A protein surface that mixes exposed strands, greasy side chains and charges of both signs poses an awkward problem: a binder has to cover the hydrophobic parts while finding partners for the polar groups it takes out of water. That was the situation on this EndoU domain-containing protein from Bacillales, and the binder was a nanobody. All structures and binding effects here were computed, and only experiments could confirm them.

Target sequence, possibly one domain of the protein: MEQKILGGERIPGKNGLRGGHSSNVVNDANPNYAVEVLRENPVGTKFVQFYHQFPDVTLAKLKKSTVFPDSWSDEKIIGSIKEISDTPAVGSRTSDGVTTTLHSRTVDGVEIDVIKEGNNITAGYPVGGKPTPGFEPIN

Starting nanobody: DVQLVESGGGLVQPGGSLRLSCAASESLASIDLVAWYRQGPGEQRELVAVIMLLGKTIYADSVKGRFTISRDNAKNMVYLLMSNLRPEDTAVYYCNRQEEDPWGQGTQVTVSS

Predicted complex (target, then binder):
Amino acid sequence: MEQKILGGERIPGKNGLRGGHSSNVVNDANPNYAVEVLRENPVGTKFVQFYHQFPDVTLAKLKKSTVFPDSWSDEKIIGSIKEISDTPAVGSRTSDGVTTTLHSRTVDGVEIDVIKEGNNITAGYPVGGKPTPGFEPIN
Amino acid sequence: DVQLVESGGGLVQPGGSLRLSCAASESLASIDLVAWYRQGPGEQRELVAVIMLLGKTIYADSVKGRFTISRDNAKNMVYLLMSNLRPEDTAVYYCNRQEEDPWGQGTQVTVSS
């Protein structure tokens, strides 16, 4: 969970990558990453595109991602996501008997979506004013 | 679909230089990346160099310090400048967006005395 959110995680059997939202890991000073900033947002988040070289020396496909502000430590990123995961869901979907919930809060001006399958956090990332699509709202 | 067309290949002596060209059918400024690949006789295709939208570059270890990838948005061109060429650089060279698109015809580079 933490590695997927922070630096990203290789999709099994492929060169694709999931996640990668930490500007402390996903940046040009890290020799395993090549990063271009496409847009900077007023709240300090950035929309980037990047490559990540896997340990077996293959390169991931190009990934587009929004990263948390440079001022956010990895501990703050993960701590915020865990805290948000404990709040009431704002959306849900069910497929093949598995319920997925959407949790969303603003922390220090950054809107964050957290996705859970049951009690397991599967994703957490900054959003730009629109919630993650594909969930039925919970009022 | 973006079409990328390779050119500039030829016969060159070891230690020589050659510049390959990749012409884009659409504005290069809207293309997130262009990559050069090569395939030697009986070998699998391998990545040589990448240039990203804002000019960030990535090179295979085997060509670092010898090859330079560049882009010219005004001409809709990506170039691969190959210097200090070796016989093992002999291959068909392809440019592509690193997506599951059909590959072009490529351009042959032969390094031989």

Numbering is sequential along each chain and follows no antibody scheme. In the starting model, the backbone of binder CDR2 residues 53 to 56 hydrogen-bonded to target E36. Binder L33, V50, M52 and I58 gathered around target Y51, while binder D32 and K56 formed salt bridges with target K64 and D28, respectively.

The first step, E99D in CDR3, left the modelled interface about as good as before. The glutamate had no lasting contact, and the shorter aspartate only grazed target N15. The starting sequence remained the working design.

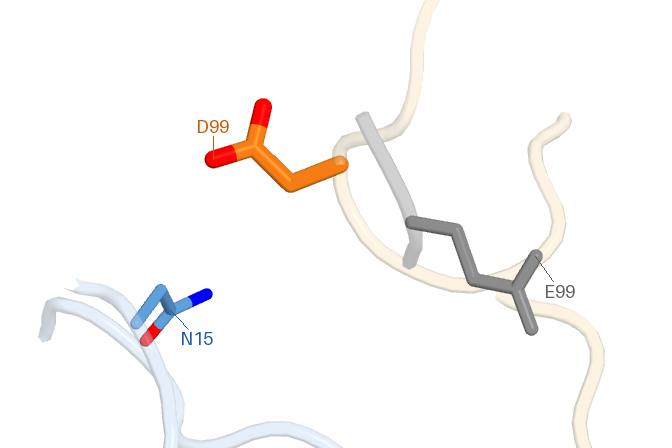
E99D near target N15, with the old binder laid onto the new pose; old side chains are gray, new ones orange and target residues blue. The close-ups each come from a single predicted structure, whose polar contacts are dashed; some don't hold up in repeat predictions, and the text doesn't count them.

Next came K56R, Q98E and E99D together, and the modelled interface improved. Arginine kept the lysine's interactions and also lay against target D28, a natural partner for its broad guanidinium group. Binder Q98 had only brushed target Y51 and A60, whereas E98 rested on target L62 and hydrogen-bonded to its backbone. Binder M52 lost its contact with target Y51. No single change could be credited, and all three entered the working design.

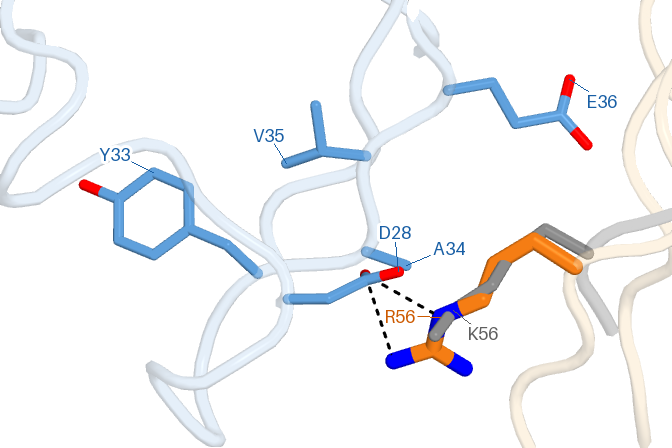
K56R with target D28, A34 and E36.

With L53V in CDR2, the nanobody was predicted to bind more weakly. Valine kept the backbone hydrogen bond to target E36, but neighbouring binder M52 lost touch with target A34, so branching near the backbone may have disturbed the loop. A new salt bridge from binder E100 to target K61 did not compensate.

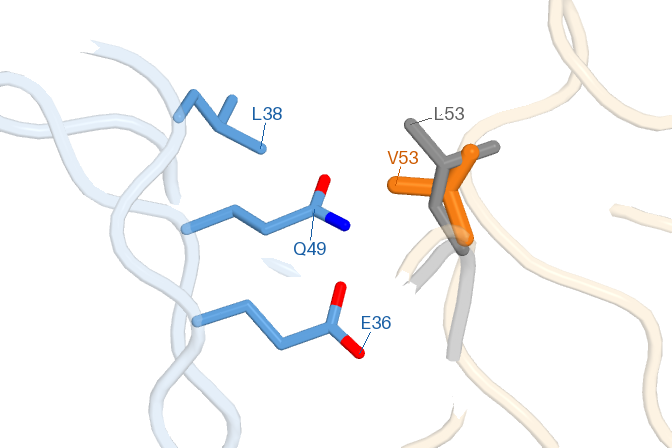
L53V with target E36, L38 and Q49.

E98F was inferior by the score. The ring reached target Y51 and K61 but gave up the glutamate's packing and hydrogen bond at target L62, apparently a poor trade.

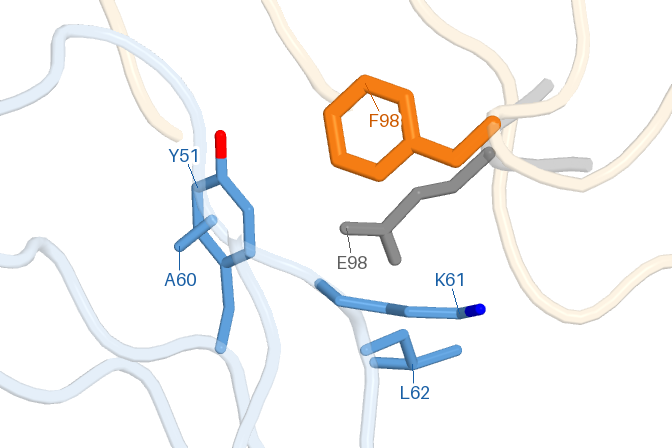
E98F with target Y51, K61 and L62.

Combining M52E, L53H and E98V made the modelled interface deteriorate sharply, and the binder could no longer be placed reliably. Previously, binder M52 had lain against target A34, E36 and Q49, the L53 backbone had bonded to target E36, and E98 had held target L62. An acid beside target E36 was a plausible culprit, though this step could not separate the changes.

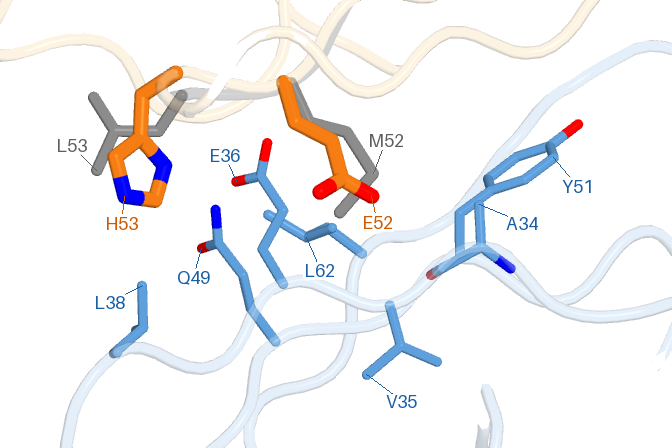
M52E and L53H laid onto the earlier pose, near target A34, E36 and Q49.

M52D alone was predicted to bind far more weakly, again with no trustworthy pose. Replacing a flexible, nonpolar side chain with a short carboxylate probably both removed packing and repelled target E36.

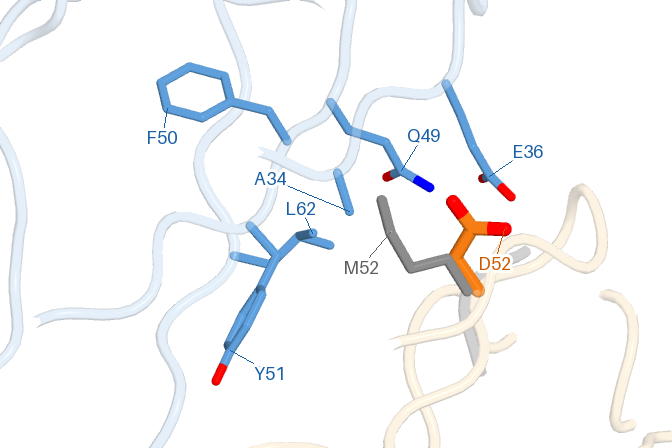
M52D laid onto the earlier pose, near target A34, E36 and Q49.

The following step joined M52I, L54N and G55Q, and the modelled interaction got much weaker. No dependable structure emerged. All three original residues had engaged target E36, with L54 and G55 bonding through their backbones. A branched residue at 52, lost leucine packing or lost glycine flexibility could each have spoiled that fit.

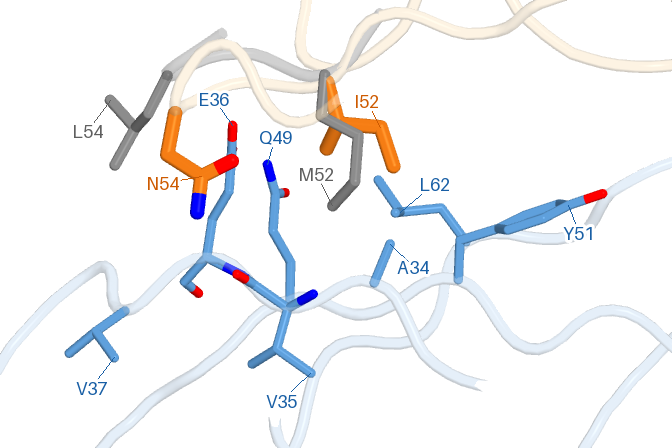
M52I and L54N laid onto the earlier pose, near target E36, V37 and Q49.

In CDR1, D32L was far inferior by the score. The aspartate had touched target Q49 and L62 and paired with target K64. Leucine has no charge to offer that lysine, which may be why the model found no convincing placement.

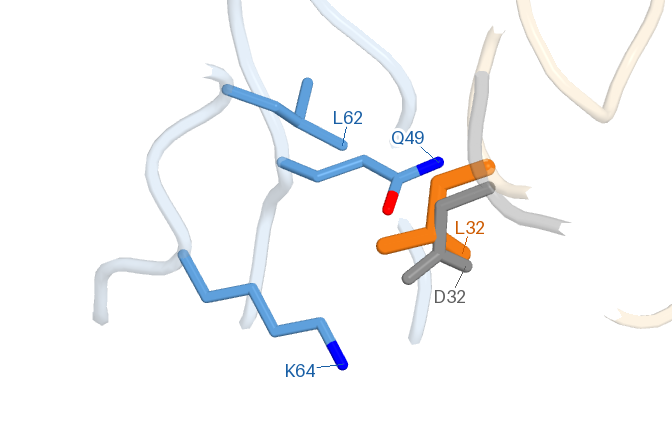
D32L with target Q49, L62 and K64.

With D101G in CDR3, the nanobody was predicted to bind more tightly. Neither residue made steady contact with the target, but binder D99 now leaned on target K61. The benefit was presumably indirect, through a more pliable loop or less crowding of negative charge. D101G joined the working design.

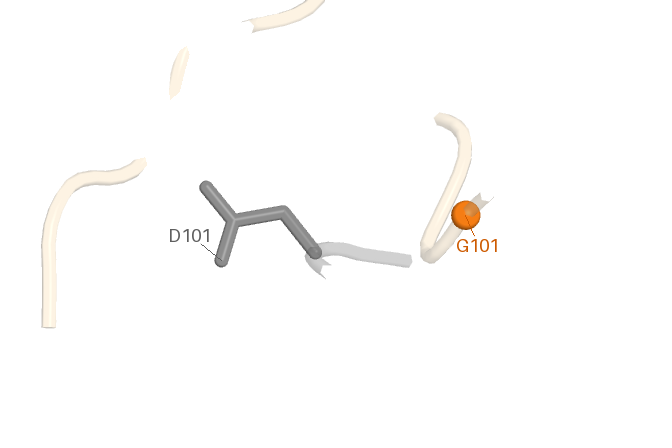
D101G, with the old binder laid onto the new pose and no target residue close enough to draw.

When L54G, R56Y and I58V were made together, the modelled interface deteriorated badly and the pose became uncertain. The changes removed the leucine resting on target E36 and the charge paired with target D28, and shortened the side chain covering target A34 and Y51. Any of these losses could have mattered.

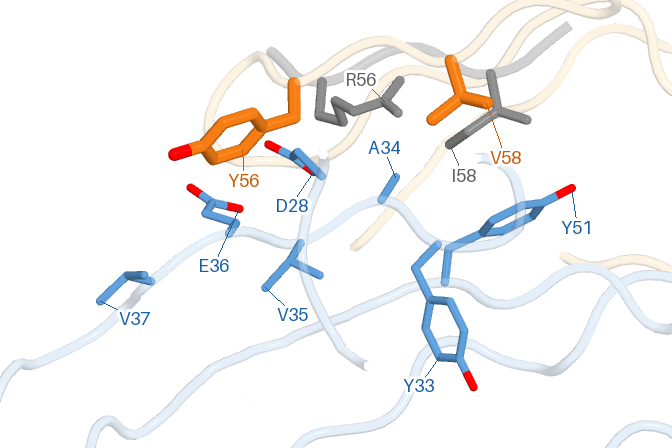
R56Y and I58V with target D28, A34, E36 and Y51.

L53M weakened the modelled interaction. The backbone bond to target E36 survived, but binder D32 lost target Q49 and binder D99 lost target K61. New contacts from binder L47 to target L59 and binder E100 to target K61 were evidently not enough. As with valine, the cost seemed to arise elsewhere in the interface.

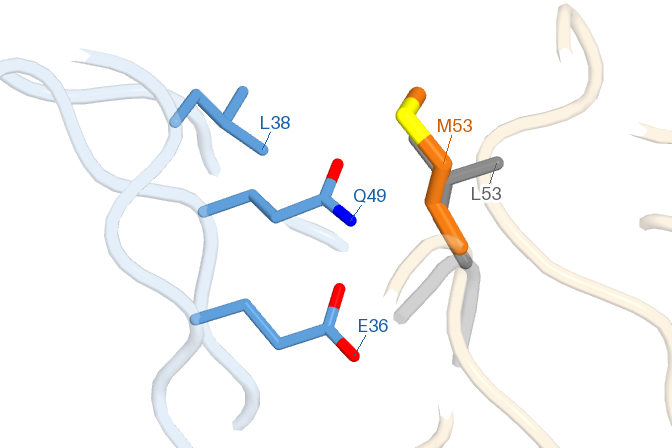
L53M with target E36, L38 and Q49.

A step with V50I, I58Y and E98S came out far inferior by the score, although it added contacts. Binder I50 reached target Y51, where valine had only skimmed target A60. Binder Y58 kept target Y51, left A34 and hydrogen-bonded to target Q53. Serine at 98 lost what had become only glancing contacts with target A60, K61 and L62. These contacts did not explain so large a drop.

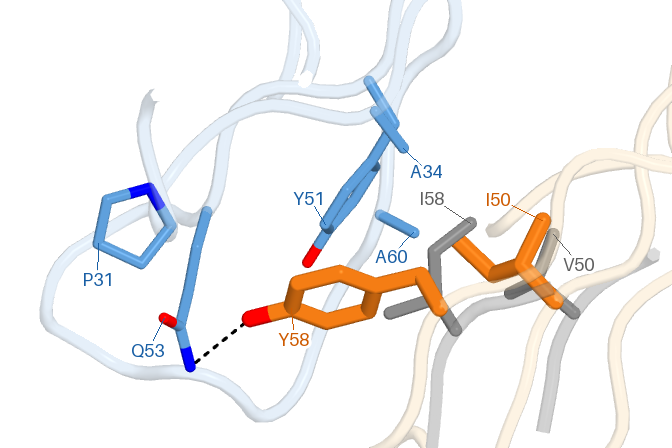
I58Y and V50I with target A34, Y51, Q53 and A60.

L54M was predicted to bind much more weakly, even though methionine kept both the packing and the backbone bond at target E36. The losses were elsewhere: binder D32, Y37 and D99 stopped packing against target Q49, L59 and K61, respectively. That suggested a shift in how the whole nanobody sat.

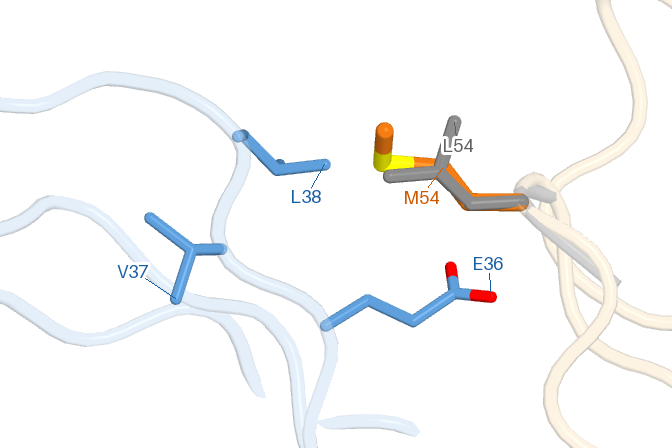
L54M with target E36, V37 and L38.

After R56P, the modelled interaction got far weaker, with no reliable pose. Arginine had paired with target D28 and bonded to target E36 through its backbone. Proline lacks both the charge and the backbone NH, and it restricts loop shape, so it probably undermined both interactions.

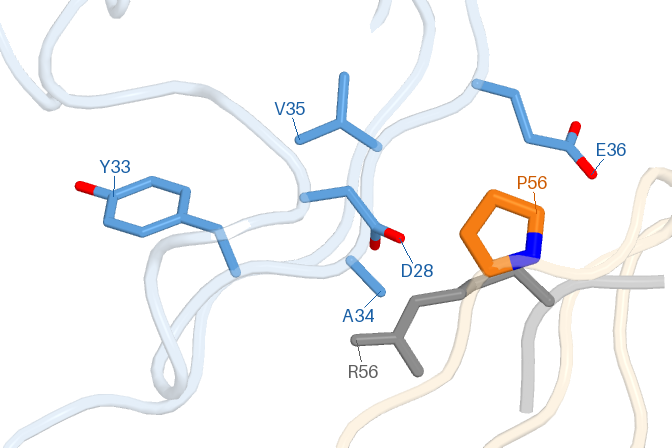
R56P with target D28, A34 and E36.

On its own, I58Y made the modelled interface deteriorate. Tyrosine kept target Y51 and exchanged target A34 for N32 and Q53, while binder L47 and M52 picked up target Y51 and F50, respectively. The compact isoleucine may simply have fitted better between target A34 and Y51.

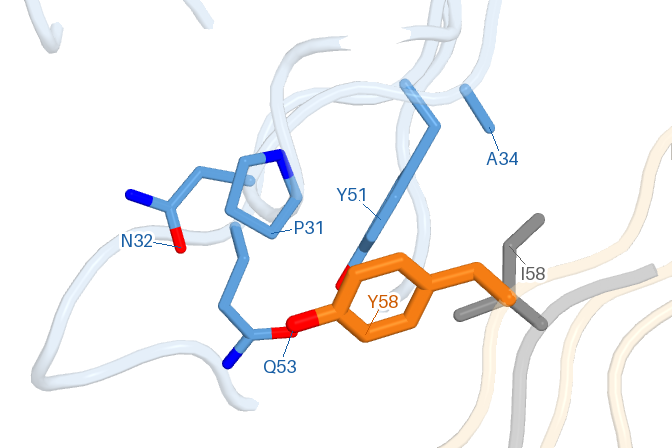
I58Y with target N32, A34, Y51 and Q53.

E100G strengthened the modelled interaction and was taken into the working design. The glutamate had no steady partner, and glycine only grazed target L59, but binder V50 now settled against target Y51 and binder E98 against target L62. As at position 101, added flexibility or reduced charge may have let other residues seat better.

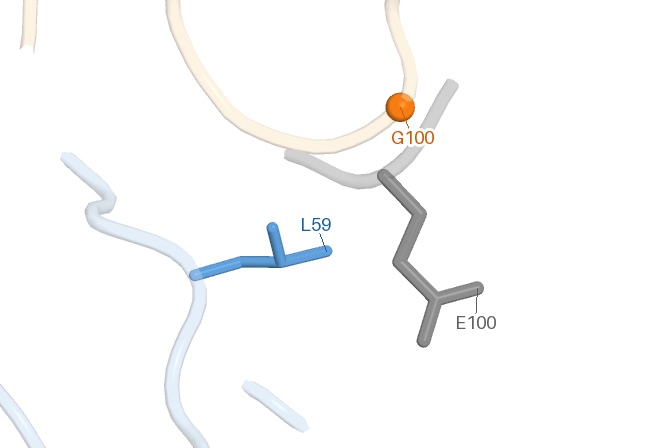
E100G near target L59.

D32E was far inferior by the score. The salt bridge to target K64 persisted, but the longer side chain lost target Q49. Binder V50 also came off target Y51, while binder M52 gained target F50. Taken with D32L, this suggested that the position needed aspartate's length as well as its charge.

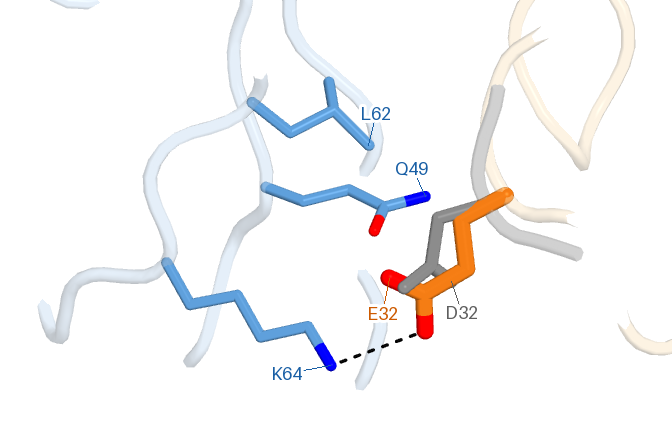
D32E with target Q49, L62 and K64.

The best design overall carried K56R, Q98E, E99D, E100G and D101G. It was predicted to bind much more tightly than the starting nanobody, with a confidently modelled interface.

Final sequence: DVQLVESGGGLVQPGGSLRLSCAASESLASIDLVAWYRQGPGEQRELVAVIMLLGRTIYADSVKGRFTISRDNAKNMVYLLMSNLRPEDTAVYYCNREDGGPWGQGTQVTVSS

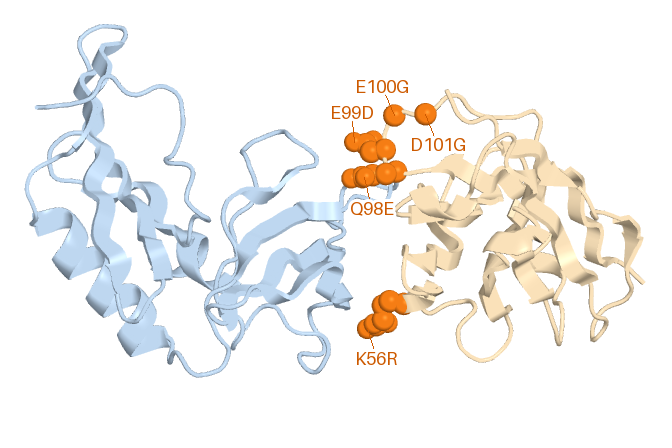
The final complex, with the target pale blue, the binder pale orange and side chains that differ from the start as orange spheres.

For this target, the predictions favored a CDR2 whose backbone hydrogen-bonded to target E36, with flexible, nonpolar M52, leucines at 53 and 54, and G55 retained. Around target Y51 they favored aliphatic side chains, supplied by binder L47, V50 and I58. Matched charges flanked this core, with a short acid at binder 32 for target K64 and arginine at binder 56 for target D28.

In CDR3, the favored arrangement had E98 bonded to the backbone of target L62, and D99 bonded to the backbone of target A60 and paired with target K61, followed by glycines in place of unpartnered acids. Binder L33, Y37 and W103 helped cover the same stretch of the target, from L59 to L62.

The predictions argued against an acid at binder 52, proline at 56, and the aromatic replacements tried at 58 and 98. Even conservative changes at 32, 53 and 54 were costly, and new contacts were no guarantee of a stronger modelled interface when existing ones were lost.